# Side-chain changes in a nanobody designed against a Bet v I/Major latex protein domain

## The starting interface

The starting design was a 119-residue nanobody (VHH) modelled against a Bet v I/Major latex protein domain-containing protein from Pentapetalae. All structures and binding outcomes described here were computed, not measured. Residues are numbered sequentially along each chain, without an antibody numbering scheme.

Target: MAEETQPRWEGKATAELKGPTPDQVWPFLADFCNVHKVFPAVDTCCRIDGVQGQPGLIRYCTSTALGDDSDPSKLKWANERLLMMDPSKKCFSYEVLDNNMGFKNYVATVRVMPMNDEDGKMRGCMIEWSFVSNPVEGWGLQDLSSLIDISVQSMAKKIENAIQEASG

Starting design: EVQLVESGGGLVQPGGSLRLSCAASGFTFSKKGMSWVRQAPGKGLEWIGRITSDGRTYYNPSLQSLVTISRDNSKNTLYLQMNSLRAEDTATYYCARFDWKDKKFTIYWGQGTTVTVSS

Predicted complex (target, then binder):
Amino acid sequence: MAEETQPRWEGKATAELKGPTPDQVWPFLADFCNVHKVFPAVDTCCRIDGVQGQPGLIRYCTSTALGDDSDPSKLKWANERLLMMDPSKKCFSYEVLDNNMGFKNYVATVRVMPMNDEDGKMRGCMIEWSFVSNPVEGWGLQDLSSLIDISVQSMAKKIENAIQEASG
Amino acid sequence: EVQLVESGGGLVQPGGSLRLSCAASGFTFSKKGMSWVRQAPGKGLEWIGRITSDGRTYYNPSLQSLVTISRDNSKNTLYLQMNSLRAEDTATYYCARFDWKDKKFTIYWGQGTTVTVSS
Repeated sequence: MAEETQPRWEGKATAELKGPTPDQVWPFLADFCNVHKVFPAVDTCCRIDGVQGQPGLIRYCTSTALGDDSDPSKLKWANERLLMMDPSKKCFSYEVLDNNMGFKNYVATVRVMPMNDEDGKMRGCMIEWSFVSNPVEGWGLQDLSSLIDISVQSMAKKIENAIQEASG
Repeated sequence: EVQLVESGGGLVQPGGSLRLSCAASGFTFSKKGMSWVRQAPGKGLEWIGRITSDGRTYYNPSLQSLVTISRDNSKNTLYLQMNSLRAEDTATYYCARFDWKDKKFTIYWGQGTTVTVSS
């Protein structure tokens, strides 16, 4: 059996939400099979199997990765399996299974953390989206990291706005 | 070689408007979707929106009322019109092409143009 010859890729994106508490933000992230409603790099998402919030839940996602969607034969897709979800820690992780993008052994972890000022008073929260993966053939690590960062920033702003509208 | 060159940035007062341009070369512009992305000082990359090769636009909902993306395929130029600018719109603005070829994903970036909104 040949050993791996390249280090695994790692990356992390962090976005701040000013005002909302982790309890207010978490439901948007915990709704695993509705990620497309907040994450702009995912166009459609539906449940294939499993139970919401439990390991083994599988979602099917399609994406143009913010690119041109003029040719539907080039649509990208992935099945993604929930590995763990801990509502008390506001954290979940998932892996990419079958896909047509070249991902292998890709695992992401998403968490929501309070953002406190120096006096310990909560001023909002922070979403952290991290990944570990084998190098993805045909990709650059920086391109993957940028796509994730762009998506996380946009998602955070969308959630922040949705919470503000509900409180108005 | 893919090249994207933004222009039109500068200092603008709150409430003002600005139109950014992105000159594209090294590829068949009319067949590719294009995006605008911005980065405020010390912050991550924020997607503004995209325009497909056939002219359909998609926007970050939080910015949709402030921006309009358009393209002129005869000039190989992408545009971003911004209105009612606020201090929080201060950022470097990039045009970008998010490109798929089979399993290969590449982001081609411009150098960026800086917009400062200040009274």

The binder's framework residues Val37, Leu45, Trp47 and Trp109 lay against a target helix at Ile150. CDR3 reached from that helix to the target loops carrying Ala65, Met101 and Trp139. CDR1 and CDR2 made mostly polar contacts with the target's acidic loop, around Asp68 and Asp69.

Each step was built on the best design so far, called the reference, and compared with it.

## The acidic loop and its surroundings

Step 1 made Ser35Asn/Tyr58His/Phe105Tyr, one change in each CDR. Ser35 had grazed target Leu66, Tyr58 had hydrogen-bonded to Asp69, and Phe105 had rested on Ala65, Trp139, Asp143 and Leu147. For this binder, the combination was predicted to hinder binding severely, and it was dropped. No reliable pose emerged. A hydroxyl may have been costly in the largely nonpolar site of Phe105, but the changes were not separated.

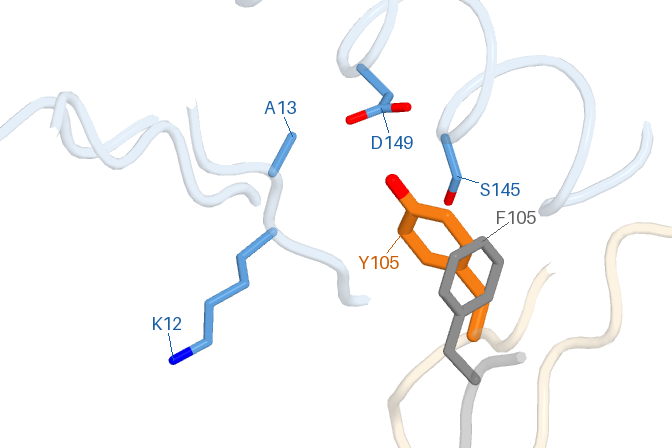
Phe105Tyr, with the old binder laid onto the new pose, showing the old side chain in gray, the new in orange and target Lys12, Ala13, Ser145 and Asp149 in blue. These views use one predicted model apiece and draw its polar contacts as dashes; the description keeps to bonds found in a majority of the models.

Step 2 made Ser53Lys/Asp54Asn/Tyr58Trp in CDR2. Ser53 had hydrogen-bonded to target Asp68 and Ser70, Asp54 had brushed Ser70, and Tyr58 had bonded to Asp69. In this variant, predicted binding was about as strong as in the reference, which stayed in place. None of the new residues held a steady contact, and binder Arg56 lost its salt bridge to target Asp69. These polar bonds probably contributed little, as is common where water competes for them.

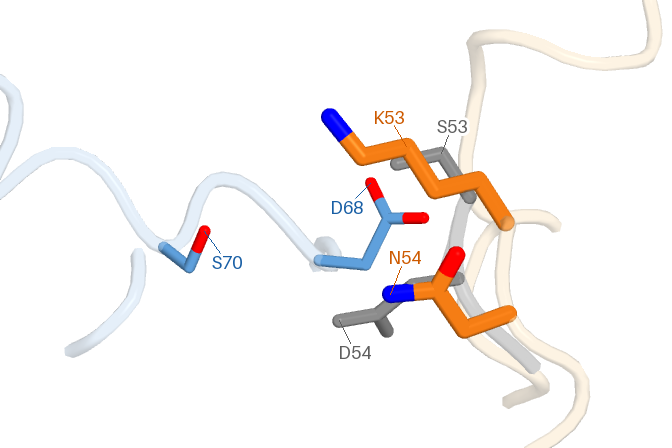
Ser53Lys/Asp54Asn, with target Asp68 and Ser70.

Step 3 made Asp54Phe, replacing a CDR2 residue that only skimmed target Ser70. The change left predicted affinity about as it was and was not kept. Phe54 lightly touched target Asp69, while binder Ser53 and Arg56 lost their bonds to Asp68 and Asp69. This again suggested that this edge of CDR2 carried little of the binding.

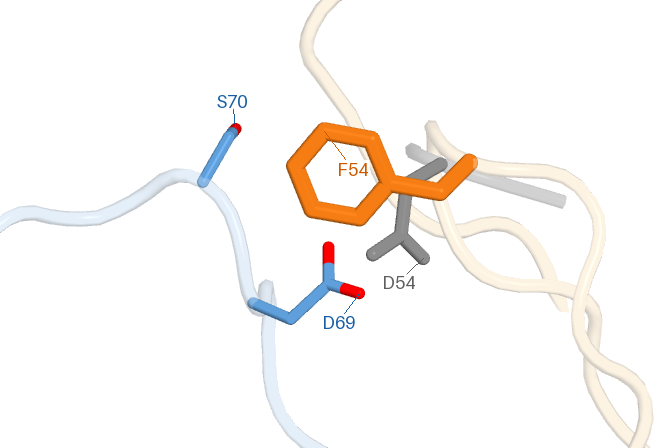
Asp54Phe, with target Asp69 and Ser70.

## CDR3 at target Trp139 and Asp143

Step 4 made Thr52Arg/Trp100Phe/Lys103Asn. Thr52 in CDR2 had lain at the fringe of the acidic loop. In CDR3, Trp100 had bonded to the backbone of target Thr64 and contacted Ala65, Lys76, Met101 and Trp139, while the Lys103 backbone had bonded to Trp139. The combination was of interest because it improved predicted binding, and it became the reference.

Phe100 sat among target Leu66, Lys76, Met101 and Trp139, Asn103 kept the backbone bond, and Arg52 just reached Asp69. Binder Trp47 and Arg50 no longer packed against Leu66. The smaller ring may have fitted this mostly hydrophobic patch better, and arginine may have suited the acidic loop, but no single change could be credited.

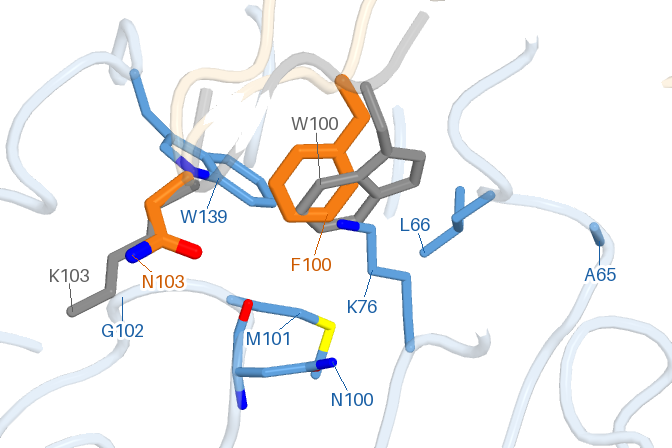
Trp100Phe/Lys103Asn, with target residues including Leu66, Lys76, Met101 and Trp139.

Step 5 made Phe105Val. The CDR3 phenylalanine had lain against target Trp139, Asp143 and Leu147, with its backbone bonded to that of Gly138. For this binder, valine was predicted to hinder binding greatly, and Phe105 was retained. The complex had no dependable geometry. A short, branched side chain probably could not span the surface covered by the ring.

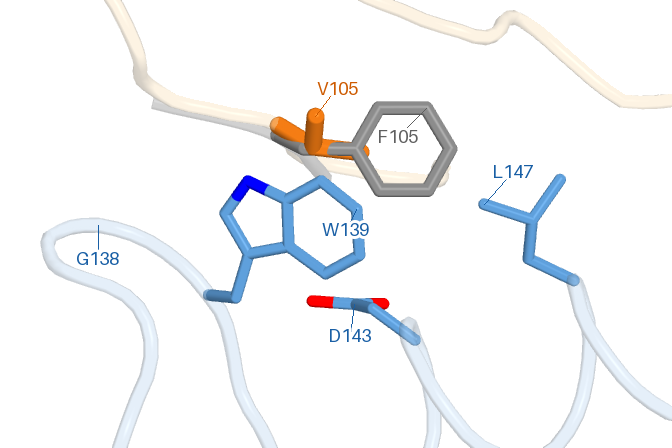
Phe105Val, with target Gly138, Trp139, Asp143 and Leu147.

Step 6 made Thr106Arg at the next CDR3 position, where threonine had made marginal contact with target Asp143. In this variant, predicted binding was far stronger than in the reference, and the change was carried forward. Arg106 formed a salt bridge with Asp143. Its length and positive charge likely let it engage a carboxylate that threonine could scarcely reach.

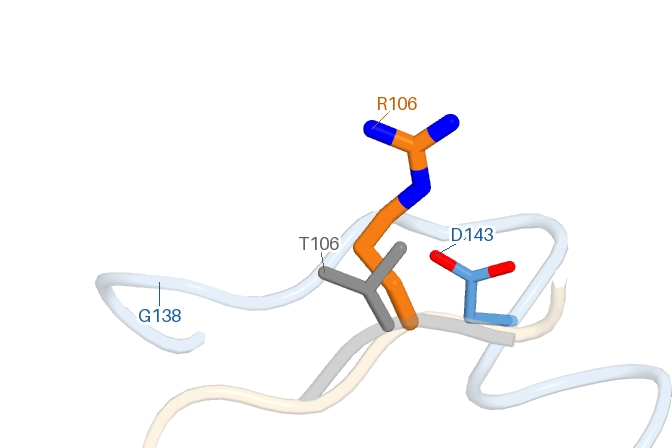
Thr106Arg, with target Gly138 and Asp143.

## CDR2 position 50 and the CDR3 contact surface

Step 7 made Arg50Ile in CDR2, where arginine by then only brushed target Ala65 and Gly67. The change left modelled affinity essentially as it was, and the reference stood. Ile50 made no persistent contact, suggesting that the arginine added little in this design.

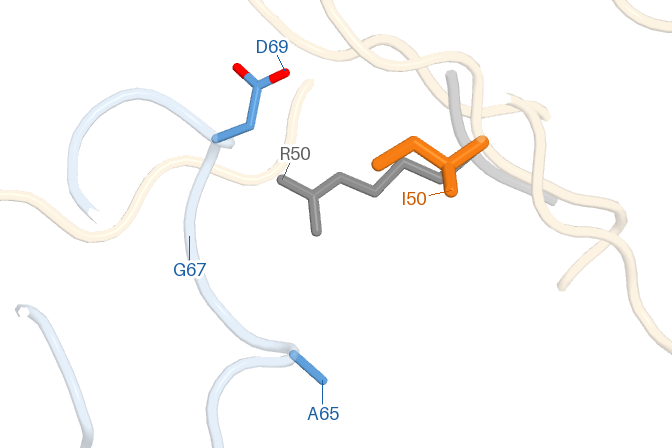
Arg50Ile, with target Ala65, Gly67 and Asp69.

Step 8 made Phe105Trp, enlarging the ring that met target Trp139, Asp143 and Leu147. The change was informative because it sharply impaired predicted binding; it was not adopted. The binder could not be placed with confidence. Aromatic character alone appeared insufficient, and the indole may have been too large for the site.

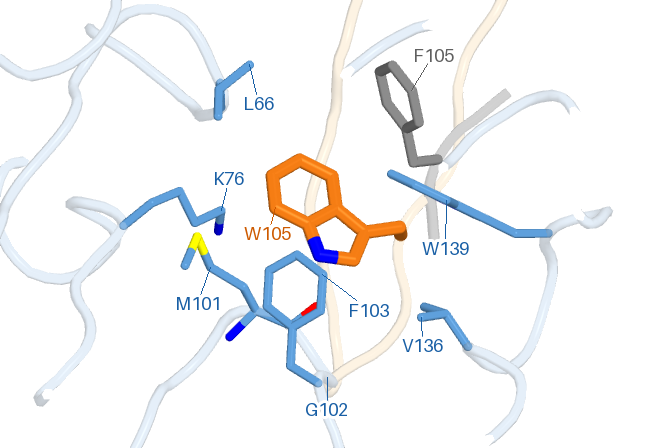
Phe105Trp, with target residues including Leu66, Lys76, Met101 and Trp139.

Step 9 made Ser53Arg/Arg106Asn/Ile107Thr. Ser53 in CDR2 had grazed target Asp69. In CDR3, Arg106 had paired with Asp143, which Ile107 also held through packing and a backbone hydrogen bond. For this binder, the set was predicted to hinder binding severely and was discarded. No trustworthy pose resulted. Loss of both charge pairing and packing at Asp143 was a plausible cause, although a role for Arg53 could not be excluded.

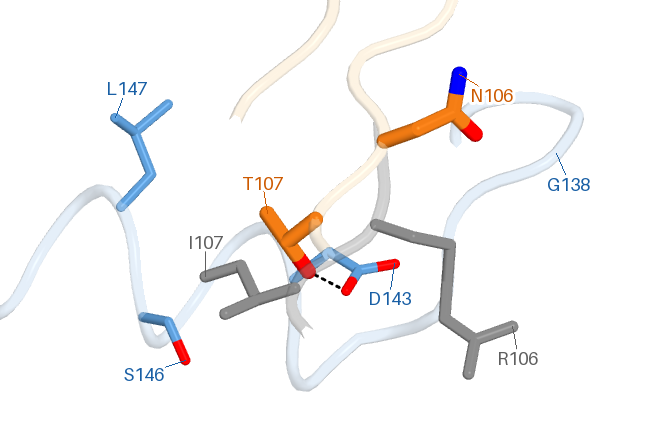
Arg106Asn/Ile107Thr, with target Gly138, Asp143, Ser146 and Leu147.

Step 10 made Arg50Tyr, again replacing the CDR2 arginine that skimmed target Ala65 and Gly67. In this variant, computed binding was weaker than in the reference, so Arg50 remained. Tyr50 made only glancing contact with target Asp69, which did not explain the decline. Since isoleucine had been tolerated, the rigid ring seemed a likelier cause than the lost charge.

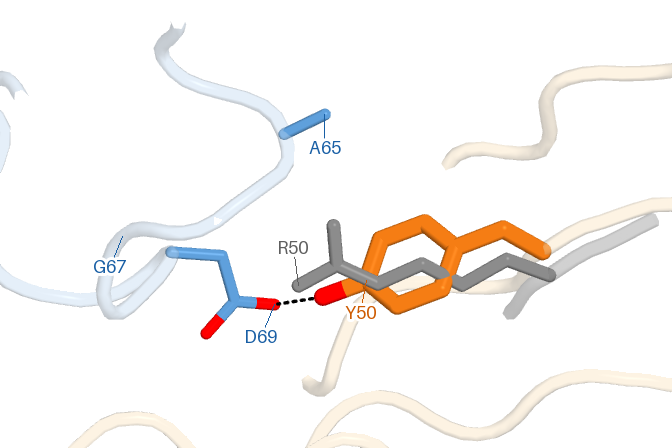
Arg50Tyr, with target Ala65, Gly67 and Asp69.

Step 11 made Arg52Lys/Phe100Gln/Asn103Ile. Arg52 had just reached target Asp69, and Phe100 had contacted Leu66, Lys76, Met101 and Trp139. Asn103 had rested on Met101 and bonded through its backbone to Trp139. The changes greatly weakened predicted affinity and were dropped. The binding mode was unresolved. Putting polar glutamine into a mostly hydrophobic patch may have been responsible, but its effect was not isolated.

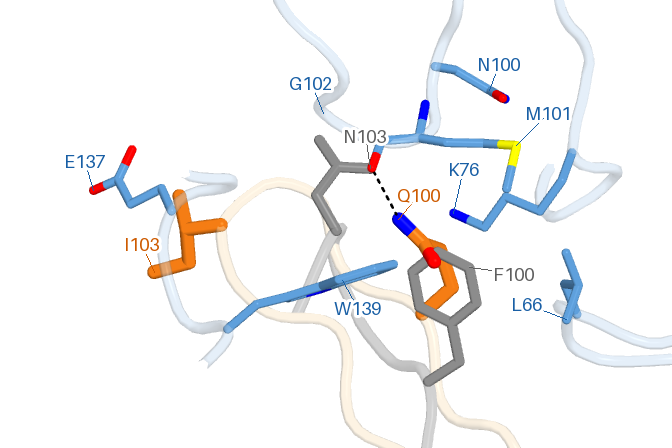
Phe100Gln/Asn103Ile, with target residues including Leu66, Lys76, Met101 and Trp139.

Step 12 made Ile107Leu in CDR3, where isoleucine had packed against target Asp143 and bonded to it through the backbone. The change deserved attention because it heavily impaired predicted binding, and Ile107 stayed. No well-defined complex was obtained. As the two residues are isomers, the position of the branch probably mattered, either for packing or for the shape of CDR3.

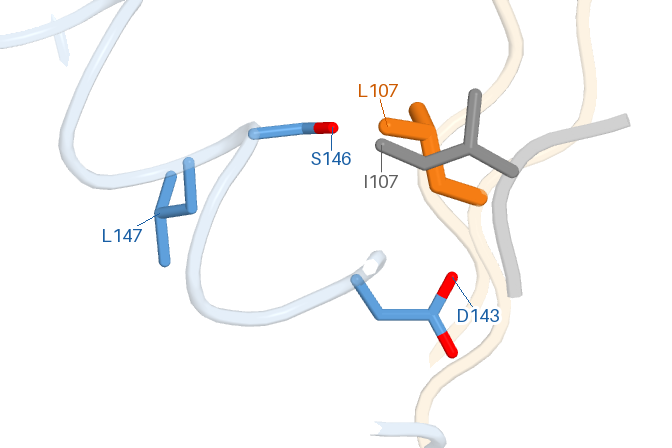
Ile107Leu, with target Asp143, Ser146 and Leu147.

## From target Asp68 to Leu147

Step 13 made Tyr58Asn in CDR2, where tyrosine no longer held a steady target contact. For this binder, the change was predicted to help binding, and the variant became the reference. Asn58 had no lasting contact either. Elsewhere, binder Ser35 and the Phe98 backbone gained hydrogen bonds to target Asp68, and Arg50 gained one to the backbone of target Gly67. The benefit therefore seemed indirect, with the smaller residue perhaps letting the acidic loop settle against the binder.

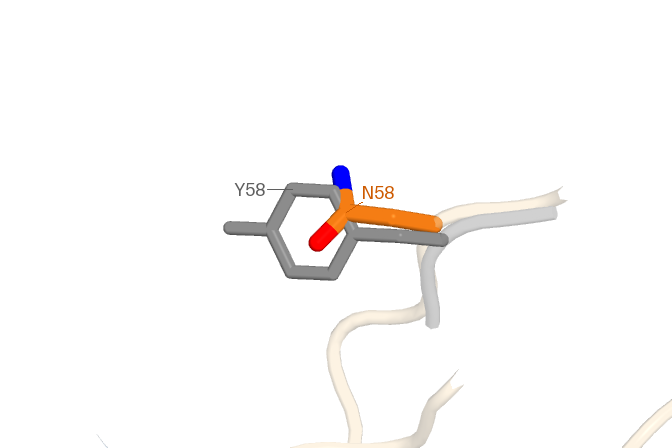
Tyr58Asn, with no target residue near enough to be drawn.

Step 14 made Ala96Arg at the base of CDR3, where alanine had lightly touched target Asp68. In this variant, predicted binding was far weaker than in the reference, which was retained. No reliable arrangement was found. Although its charge complemented Asp68, arginine probably lacked room at this position.

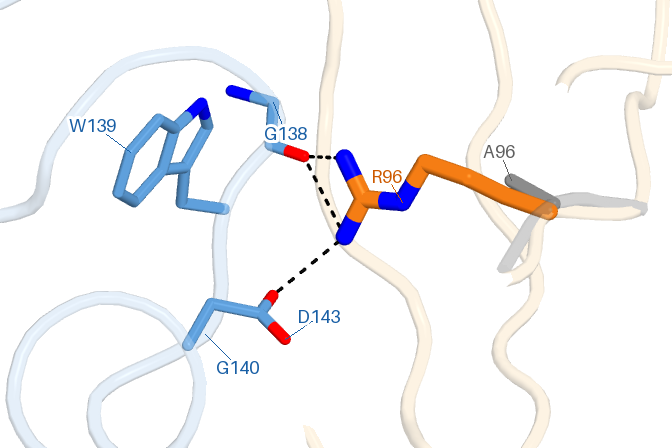
Ala96Arg, with the old binder laid onto the new pose, beside target Gly138, Trp139, Gly140 and Asp143.

Step 15 made Gly33Ser/Met34Ile/Phe105Leu. In CDR1, the Gly33 backbone had bonded to target Asp69 and Met34 had brushed Asp68. Phe105 had held its backbone bond to Gly138 and contacted Trp139, Asp143 and Leu147. The changes greatly weakened expected affinity and were not kept.

Ser33 lay against target Asp68, Ile34 made no stable contact, and binder Ser35 and Phe98 lost hydrogen bonds to Asp68. Leu105 kept Trp139 and Leu147 but lost Gly138 and Asp143. Crowding at the acidic loop, a poorer fit at position 105, or both could have accounted for the decline.

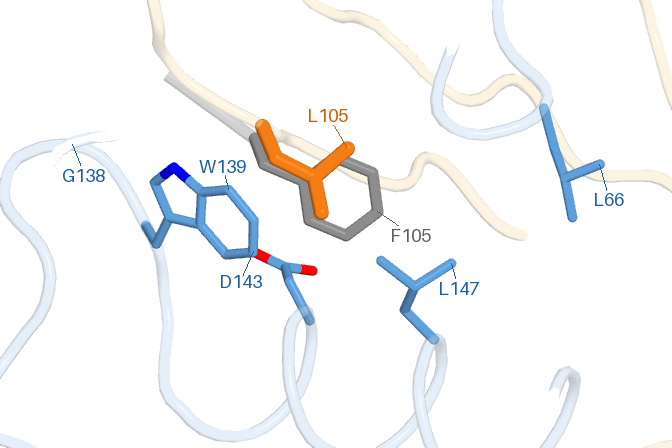
Phe105Leu, with target Leu66, Gly138, Trp139, Asp143 and Leu147.

## The interface as a whole

The best design was that of step 13, carrying Thr52Arg/Tyr58Asn/Trp100Phe/Lys103Asn/Thr106Arg. It was predicted to bind far better than the start, and its interface was modelled with confidence.

Final design: EVQLVESGGGLVQPGGSLRLSCAASGFTFSKKGMSWVRQAPGKGLEWIGRIRSDGRTNYNPSLQSLVTISRDNSKNTLYLQMNSLRAEDTATYYCARFDFKDNKFRIYWGQGTTVTVSS

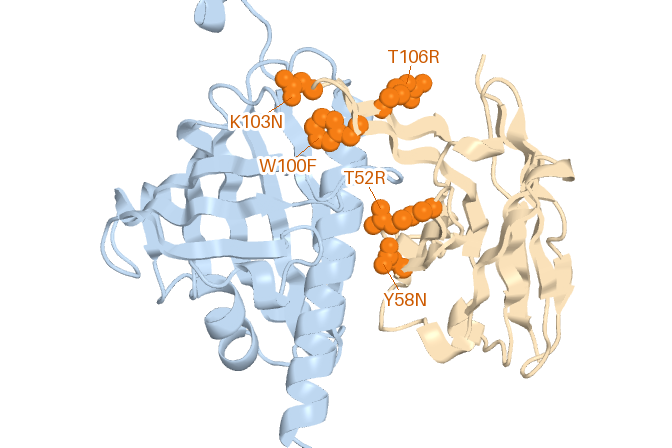
The final complex, with the target in pale blue, the binder in pale orange and side chains that differ from the start as orange spheres.

The predictions favored a binder whose CDR3 closely fitted the target surface around Trp139, Asp143 and Leu147. Binder position 105 called for phenylalanine, since every variant replacing it fared far worse, and position 107 called for isoleucine over leucine. Arginine at 106 gave the largest gain from a single change, probably through attraction to Asp143, although that salt bridge was not among the final model's contacts. Phe100 and Asn103 near target Trp139 were favored along with Arg52, but only as a group.

At the target's acidic loop, the favored binder had hydrogen bonds from Gly33, Ser35, Arg50, Arg52 and the Phe98 backbone, with asparagine in place of tyrosine at 58. Binder Leu45 and Phe98 covered target Ile150, while binder positions 53 and 54 appeared tolerant in the starting design. The predictions argued against arginine at 96, tyrosine at 50 and, less certainly, a polar residue at 100 or a side chain at 33.